# Editing an antibody Fv against a nuclear transport factor 2 family protein

The target was a nuclear transport factor 2 family protein. Its binding site spanned helix, strand and loop surfaces, with acidic side chains around a hydrophobic patch.

Target sequence: MSSTEDVLDHHLDAFGAQDMEENLKDYGEDSVLITHSDVFRGIDEIEGAFEAFFEEFDHSDTELSVDRKVIEGDVAYITWNAETPENVYEFATDTFLIRDGAIETQTLGAVVSPKD

Starting Fv: VH: EVQLQESGPSLVKPSQTLSLTCSVTGDSIRFLGWSWIRKFPGNKLEYMGYIDVLGTTNYHPSLKSRISITRDTSKNQYYLQLNSVTTEDTATYYCASKNGRVWGAGTTVTVSS VL: DIVLTQSPATLSVTPGDSVSLSCRASQSVKGRLHWYQQKSHESPRLLIKYASTLESGIPSRFSGSGSGTDFTLSINSVETEDFGMYFCQQTLNGQYTFGGGTKLEIK

Backbone model:
Amino acid sequence: MSSTEDVLDHHLDAFGAQDMEENLKDYGEDSVLITHSDVFRGIDEIEGAFEAFFEEFDHSDTELSVDRKVIEGDVAYITWNAETPENVYEFATDTFLIRDGAIETQTLGAVVSPKD
Amino acid sequence: EVQLQESGPSLVKPSQTLSLTCSVTGDSIRFLGWSWIRKFPGNKLEYMGYIDVLGTTNYHPSLKSRISITRDTSKNQYYLQLNSVTTEDTATYYCASKNGRVWGAGTTVTVSS
Amino acid sequence: DIVLTQSPATLSVTPGDSVSLSCRASQSVKGRLHWYQQKSHESPRLLIKYASTLESGIPSRFSGSGSGTDFTLSINSVETEDFGMYFCQQTLNGQYTFGGGTKLEIK
Repeated sequence: MSSTEDVLDHHLDAFGAQDMEENLKDYGEDSVLITHSDVFRGIDEIEGAFEAFFEEFDHSDTELSVDRKVIEGDVAYITWNAETPENVYEFATDTFLIRDGAIETQTLGAVVSPKD
Repeated sequence: EVQLQESGPSLVKPSQTLSLTCSVTGDSIRFLGWSWIRKFPGNKLEYMGYIDVLGTTNYHPSLKSRISITRDTSKNQYYLQLNSVTTEDTATYYCASKNGRVWGAGTTVTVSS
Repeated sequence: DIVLTQSPATLSVTPGDSVSLSCRASQSVKGRLHWYQQKSHESPRLLIKYASTLESGIPSRFSGSGSGTDFTLSINSVETEDFGMYFCQQTLNGQYTFGGGTKLEIK
């Protein structure tokens, strides 16, 4: 099992548990998270973004499914969908550049619809 | 300490667009969701909608066809547009964090000919 | 739309009295019910989040209870600064709603 896949799997487990302490272990001081609406640079800004994500996803009614996982060298790629109390994530994707046991760059794109 | 300040017109004519700005100081708007709430004459509160950290918006169903909430993170501001106003849109408008912990002082908007 | 019905509409009390304010939801909001205070010419102030969690900086004489459809805000030994309006709010889905409010006034 590659170190790239180990880091990805730890990230998925930490997010599924909404465990911030474990989640941040996968990032470095200079890591970058790029979304379709913003760029979060460094571990402090990334923590702020995940605080908002966990607030929405940390609910017993949240459903989240990883649909596809691809490992290519230092790159990990996922697609996923979710339903939270507030939104439907109809299609979402993350790409991770993982180097030296840490997420160096992560991208996130999602099609999000509010629940009626 | 985070502070919110609403700004915009106090008088708008029927059928026009109401445009309000919320200016935020003391913290970045990038890390929270942000909302607009209004209080009608008679002390009734209506939650108009919010914009979240990914830019996703949620709107009150009765306003969905004519409301827009947007943000400009470079100016640390977010905005309300309410199209096709009527006298029933006369209210005090508040900006607030989505979690309800920080509120602006409110701005009273009258819709009248 | 989830309708929140607050009762009573007005509650007249003497400082030192203990009071309870009711909020009833038209359908279950689980634990996603919050309480706000609004005094004249002020913005709303969050008191209680998630039915029973006291917001930082709010006096311990305030408490909240309930789940599902029936919620209560309690004030133990009302102080003069507590008079004003009290609103409940639900955040179950992205379409948040407020109750009609209870006015707490001096007897």

All structures and binding outcomes here were predicted by computer, not measured. Numbering is sequential along each chain, and residues without a heavy-chain or light-chain label are the target's. Each mutant was made from, and compared with, the baseline, meaning the best design up to that point.

## 1. Heavy-chain arginine 30 to phenylalanine

The arginine formed salt bridges with target Asp38 and Glu45 and hydrogen-bonded to the Val39 backbone. According to the prediction, phenylalanine made the binder far worse at holding the target. No reliable pose emerged, probably because an uncharged ring could not replace those polar links.

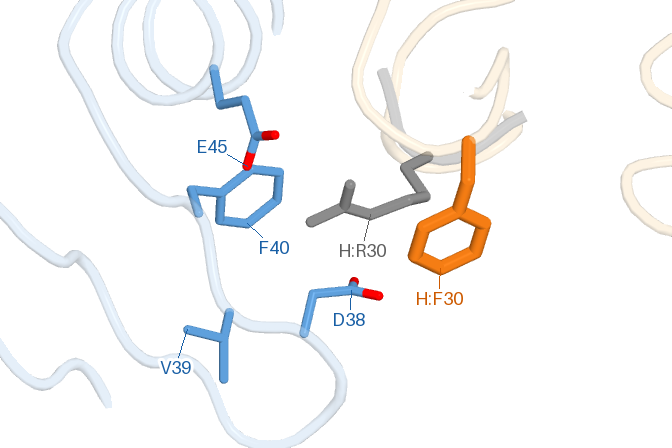
Heavy-chain arginine 30 (gray) to phenylalanine (orange), with target Asp38, Val39, Phe40 and Glu45 (blue). The close-ups each come from a single predicted structure, whose polar contacts are dashed; only those that persist from model to model count as bonds in the text.

## 2. Heavy-chain valine 53 to serine

The valine rested against target Ala52 and Phe53. Serine probably meant a large loss in affinity. The binder could not be placed with confidence, suggesting that this hydrophobic patch needed a nonpolar partner.

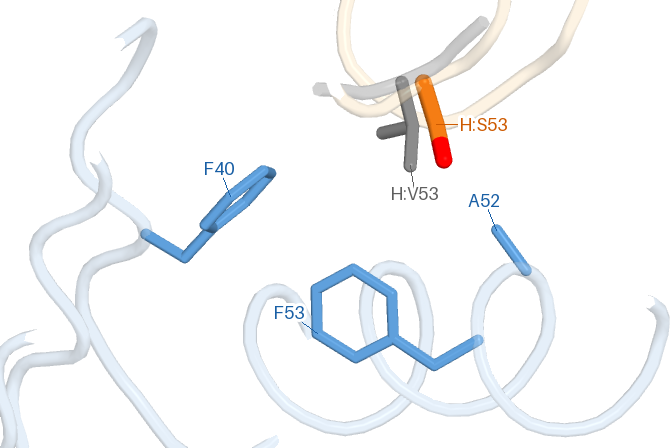
Heavy-chain valine 53 to serine, overlaid on the baseline pose, near target Ala52 and Phe53.

## 3. Heavy-chain phenylalanine 31 to glutamine

The ring lay against target Phe40, Glu45 and Gly48. Following the edit, the complex showed severely impaired predicted binding. Its arrangement was uncertain; a flexible amide presumably covered this surface poorly.

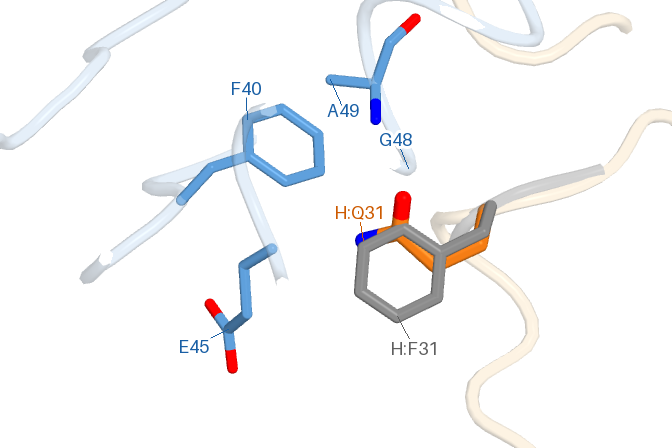
Heavy-chain phenylalanine 31 to glutamine, overlaid on the baseline pose, near target Phe40, Glu45 and Gly48.

## 4. Heavy-chain aspartate 52 to threonine

The aspartate sat near another negative charge, target Glu56. Threonine was predicted to weaken the binder's hold. It made no lasting contact, Asp38 traded its salt bridge from heavy-chain Arg30 to heavy-chain Arg71, and packing on Phe53 and Pro114 diminished. These shifts may have outweighed any relief of repulsion.

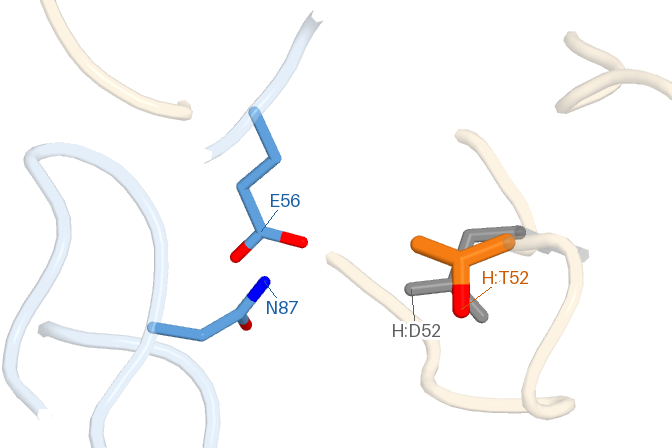
Heavy-chain aspartate 52 to threonine, with target Glu56 and Asn87.

## 5. Heavy-chain phenylalanine 31 to leucine

Leucine replaced the ring covering target Phe40, Glu45 and Gly48. The expected result was a large drop in affinity. As with glutamine, no dependable pose appeared, so the flat aromatic shape seemed to matter beyond hydrophobicity alone.

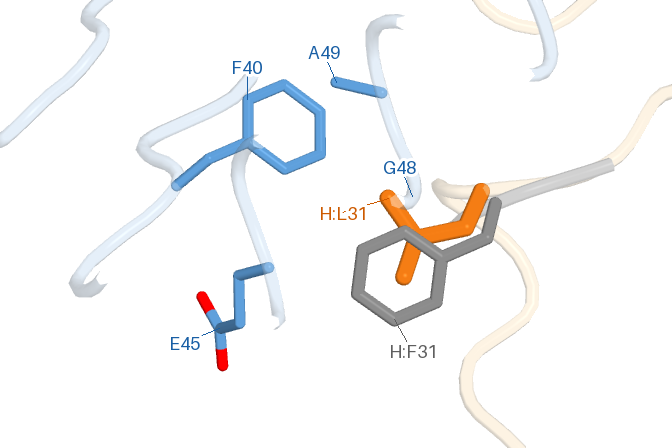
Heavy-chain phenylalanine 31 to leucine, overlaid on the baseline pose, near target Phe40, Glu45 and Gly48.

## 6. Light-chain leucine 92 to tyrosine

The leucine only grazed target Pro85. With tyrosine, the complex showed improved modelled binding, and this mutant became the baseline. The ring packed against His59 and Pro85 and hydrogen-bonded to Asp61, while light-chain Tyr96 settled against Glu86. Greater reach and a polar tip likely suited these loops.

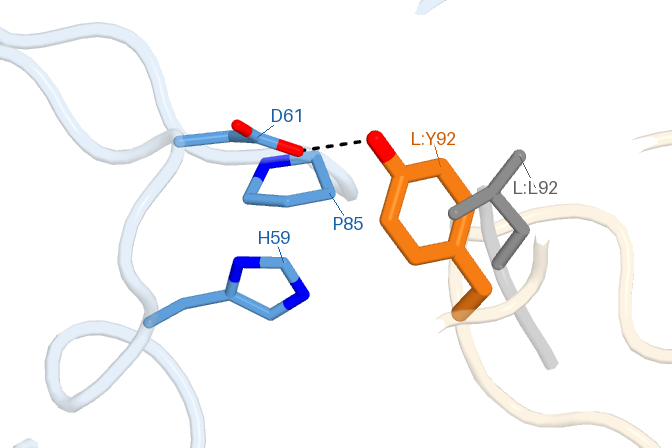
Light-chain leucine 92 to tyrosine, with target His59, Asp61 and Pro85.

## 7. Heavy-chain threonine 56 to isoleucine

The threonine leaned on target Val112. According to the prediction, isoleucine left the binder much worse at holding the target. It still met Val112, although heavy-chain Leu54 lost its packing on His36. That small change did not explain so large a penalty.

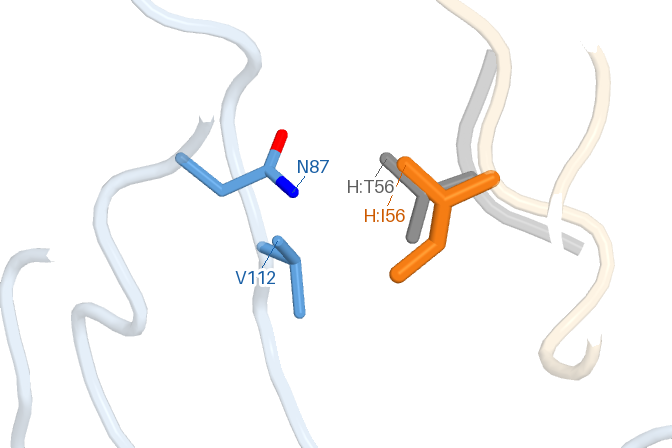
Heavy-chain threonine 56 to isoleucine, with target Asn87 and Val112.

## 8. Light-chain arginine 32 to lysine

In this baseline, the arginine lay against target His59 and hydrogen-bonded to the Glu55 and Asp58 backbone. Lysine brought a steep loss in expected affinity. Only the His59 packing survived, suggesting that charge alone could not replace arginine's branched array of hydrogen-bond donors.

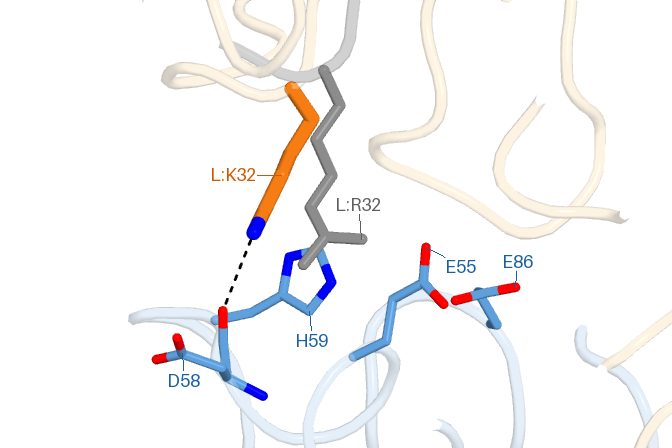
Light-chain arginine 32 to lysine, with target Glu55, Asp58, His59 and Glu86.

## 9. Heavy-chain tyrosine 50 to histidine

The tyrosine hydrogen-bonded to target Glu86. Following the edit, computed binding improved, and histidine was carried forward. It scarcely reached Glu86, but heavy-chain Asp52 gained a hydrogen bond to Asn87, despite nearing Glu86's like charge, and heavy-chain Leu54 reached Leu108. The smaller ring perhaps let this loop seat better.

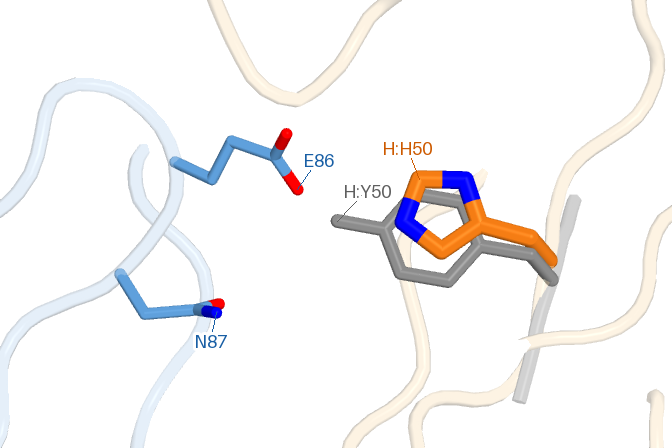
Heavy-chain tyrosine 50 to histidine, with target Glu86 and Asn87.

## 10. Light-chain threonine 91 to tyrosine

The threonine just brushed target Glu86. Tyrosine was predicted to loosen the binder's hold greatly. It only skimmed His59 and Glu86, and despite some new contacts elsewhere, the binder lost hydrogen bonds to Asp38, Asp58 and Asn87. Its bulk may have displaced its neighbors.

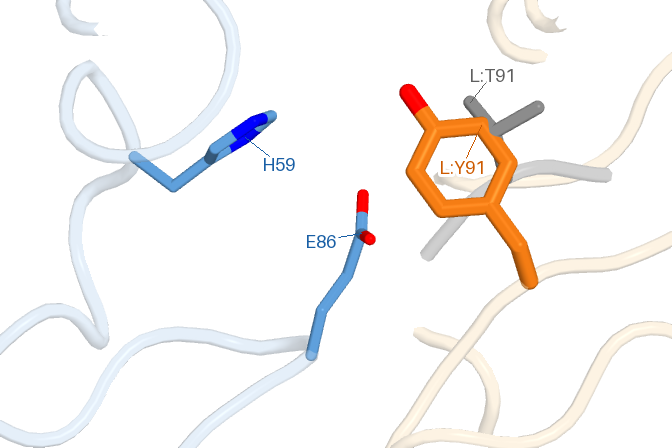
Light-chain threonine 91 to tyrosine, with target His59 and Glu86.

## 11. Light-chain arginine 32 to histidine

The arginine now hydrogen-bonded to the target's Asp58 backbone and to His59, which it also lay against. Histidine probably meant a loss in affinity. It kept the His59 contacts but, like lysine, missed the backbone, which apparently required arginine's reach and shape.

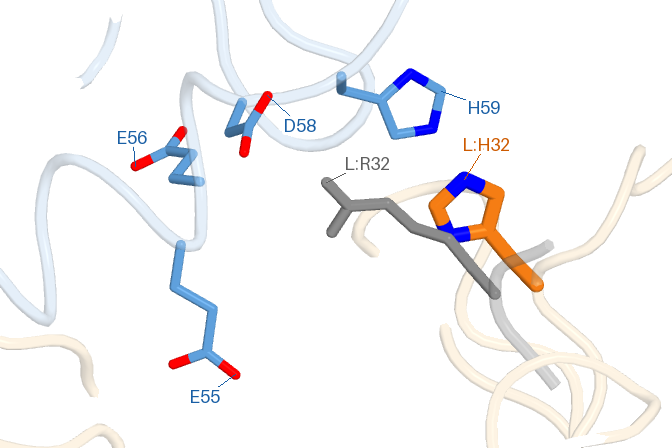
Light-chain arginine 32 to histidine, with target Glu55, Glu56, Asp58 and His59.

## 12. Light-chain glycine 94 to serine

The glycine made glancing contact with target Pro85 and Glu86. With serine, the complex showed impaired predicted binding. New packing on Glu86 and a hydrogen bond to the Lys115 backbone left this unexplained; the loop may have needed glycine's flexibility.

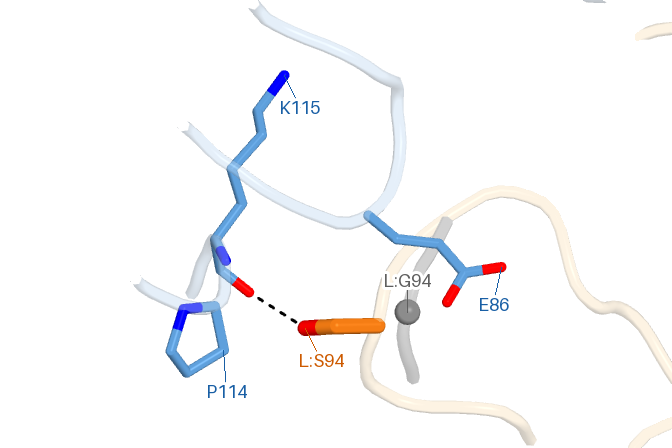
Light-chain glycine 94 to serine, with target Glu86, Pro114 and Lys115.

## 13. Heavy-chain asparagine 99 to tyrosine

The asparagine hardly touched target Glu55. In the prediction, tyrosine made the binder worse at holding the target. It packed against Glu55 and hydrogen-bonded to Glu86, but hydrogen bonds from heavy-chain Asp52 to Asn87 and heavy-chain Thr73 to Asp38 disappeared, possibly outweighing the gains.

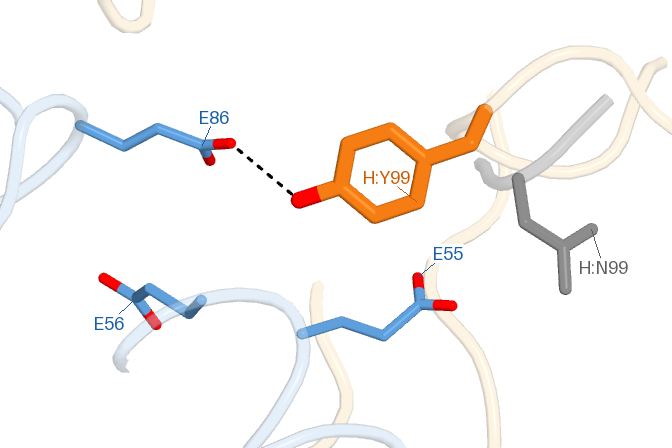
Heavy-chain asparagine 99 to tyrosine, with target Glu55, Glu56 and Glu86.

## 14. Heavy-chain valine 53 to tyrosine

Here the valine sat against target Ala52. Tyrosine was expected to cost a great deal of affinity. It contacted Ala52 and Phe53 and hydrogen-bonded to Glu56 and Tyr89, but its neighbors lost their links to Asn87 and Leu108. Considering serine too, this spot seemed to need something both compact and nonpolar.

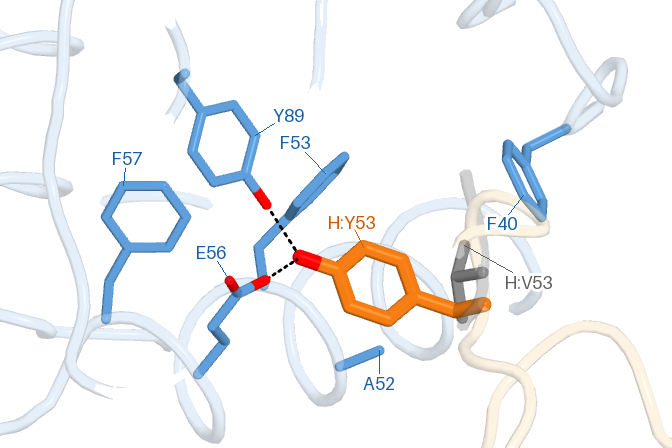
Heavy-chain valine 53 to tyrosine, with target Ala52, Phe53, Glu56 and Tyr89.

## 15. Heavy-chain arginine 30 to lysine

The arginine packed against target Asp38 and Phe40, hydrogen-bonded to the Val39 backbone and formed a salt bridge with Glu45. Following the edit, modelled binding improved, and lysine joined the baseline. It preserved the charge and all these contacts, so they did not explain its advantage.

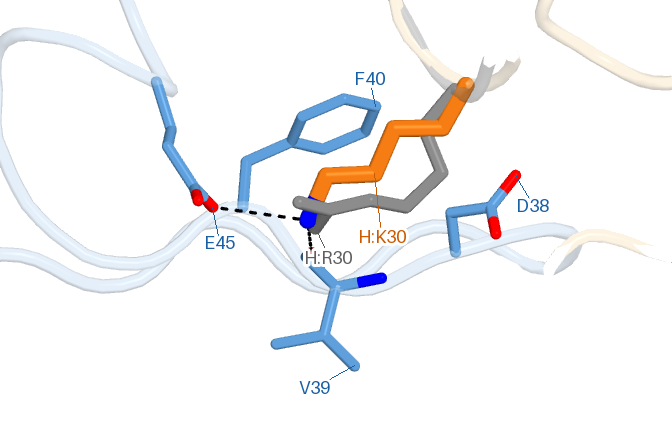
Heavy-chain arginine 30 to lysine, with target Asp38, Val39, Phe40 and Glu45.

## 16. Heavy-chain lysine 30 to alanine

The lysine engaged target Asp38, Val39, Phe40 and Glu45. Alanine made the predicted hold far weaker. It found no consistent partner, and the binder adopted a different pose. As with phenylalanine, removing the long, positive side chain likely removed an anchor.

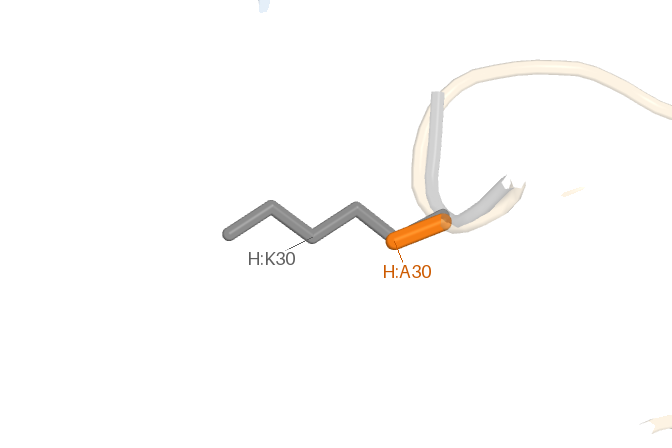
Heavy-chain lysine 30 to alanine, with the baseline binder overlaid on the new pose and no target residue near enough to draw.

## 17. Light-chain threonine 91 to serine

The threonine lay at the fringe of target Glu86. Serine probably made no real difference to affinity and was not kept. Its contact stayed marginal, while light-chain Tyr50 gained a hydrogen bond to Glu55. Unlike tyrosine, either small residue apparently fitted.

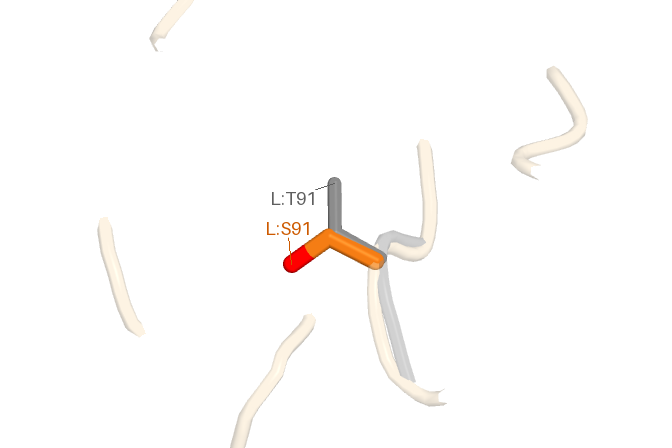
Light-chain threonine 91 to serine, with no target residue near enough to draw.

## 18. Heavy-chain glycine 55 to serine

The glycine lightly touched target Ser37. After the edit, computed binding was essentially unchanged, and the baseline stood. Serine hydrogen-bonded to Ser37, as did light-chain Tyr50 to Glu55, but such bonds may merely have replaced those to water.

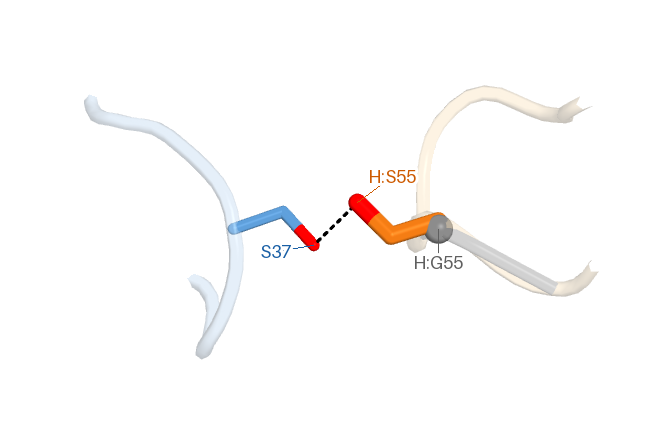
Heavy-chain glycine 55 to serine, with target Ser37.

## The final design and the target's preferences

Mutant 15 was the best design, with far better predicted binding than the start. It combined light-chain leucine 92 to tyrosine, heavy-chain tyrosine 50 to histidine and heavy-chain arginine 30 to lysine.

Final Fv: VH: EVQLQESGPSLVKPSQTLSLTCSVTGDSIKFLGWSWIRKFPGNKLEYMGHIDVLGTTNYHPSLKSRISITRDTSKNQYYLQLNSVTTEDTATYYCASKNGRVWGAGTTVTVSS VL: DIVLTQSPATLSVTPGDSVSLSCRASQSVKGRLHWYQQKSHESPRLLIKYASTLESGIPSRFSGSGSGTDFTLSINSVETEDFGMYFCQQTYNGQYTFGGGTKLEIK

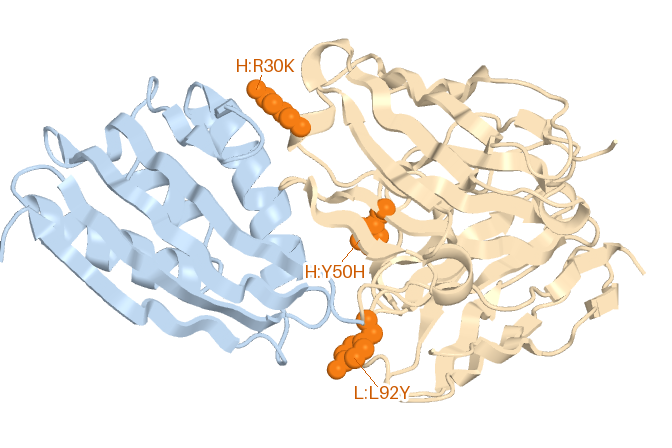
The final complex, with the target pale blue, the binder pale orange and the edited side chains as orange spheres.

In the heavy chain, the predictions favored a positive residue at 30, preferably lysine, beside target Glu45, and an aromatic ring at 31 against Phe40. They also favored histidine at 50, aspartate at 52, a compact hydrophobe at 53 and threonine at 56. Heavy-chain Leu54 on the hydrophobic patch and heavy-chain Lys98 opposite Glu86 also formed part of the interface, but went untested.

In the light chain, they favored arginine at 32 to reach the target's backbone, tyrosine at 92 against His59 and Asp61, a small residue at 91 and glycine at 94.

They disfavored stripping the charged or aromatic anchors and adding bulk at heavy-chain 53 or light-chain 91. Extra local contacts often brought no predicted benefit, particularly when existing hydrogen bonds were lost elsewhere.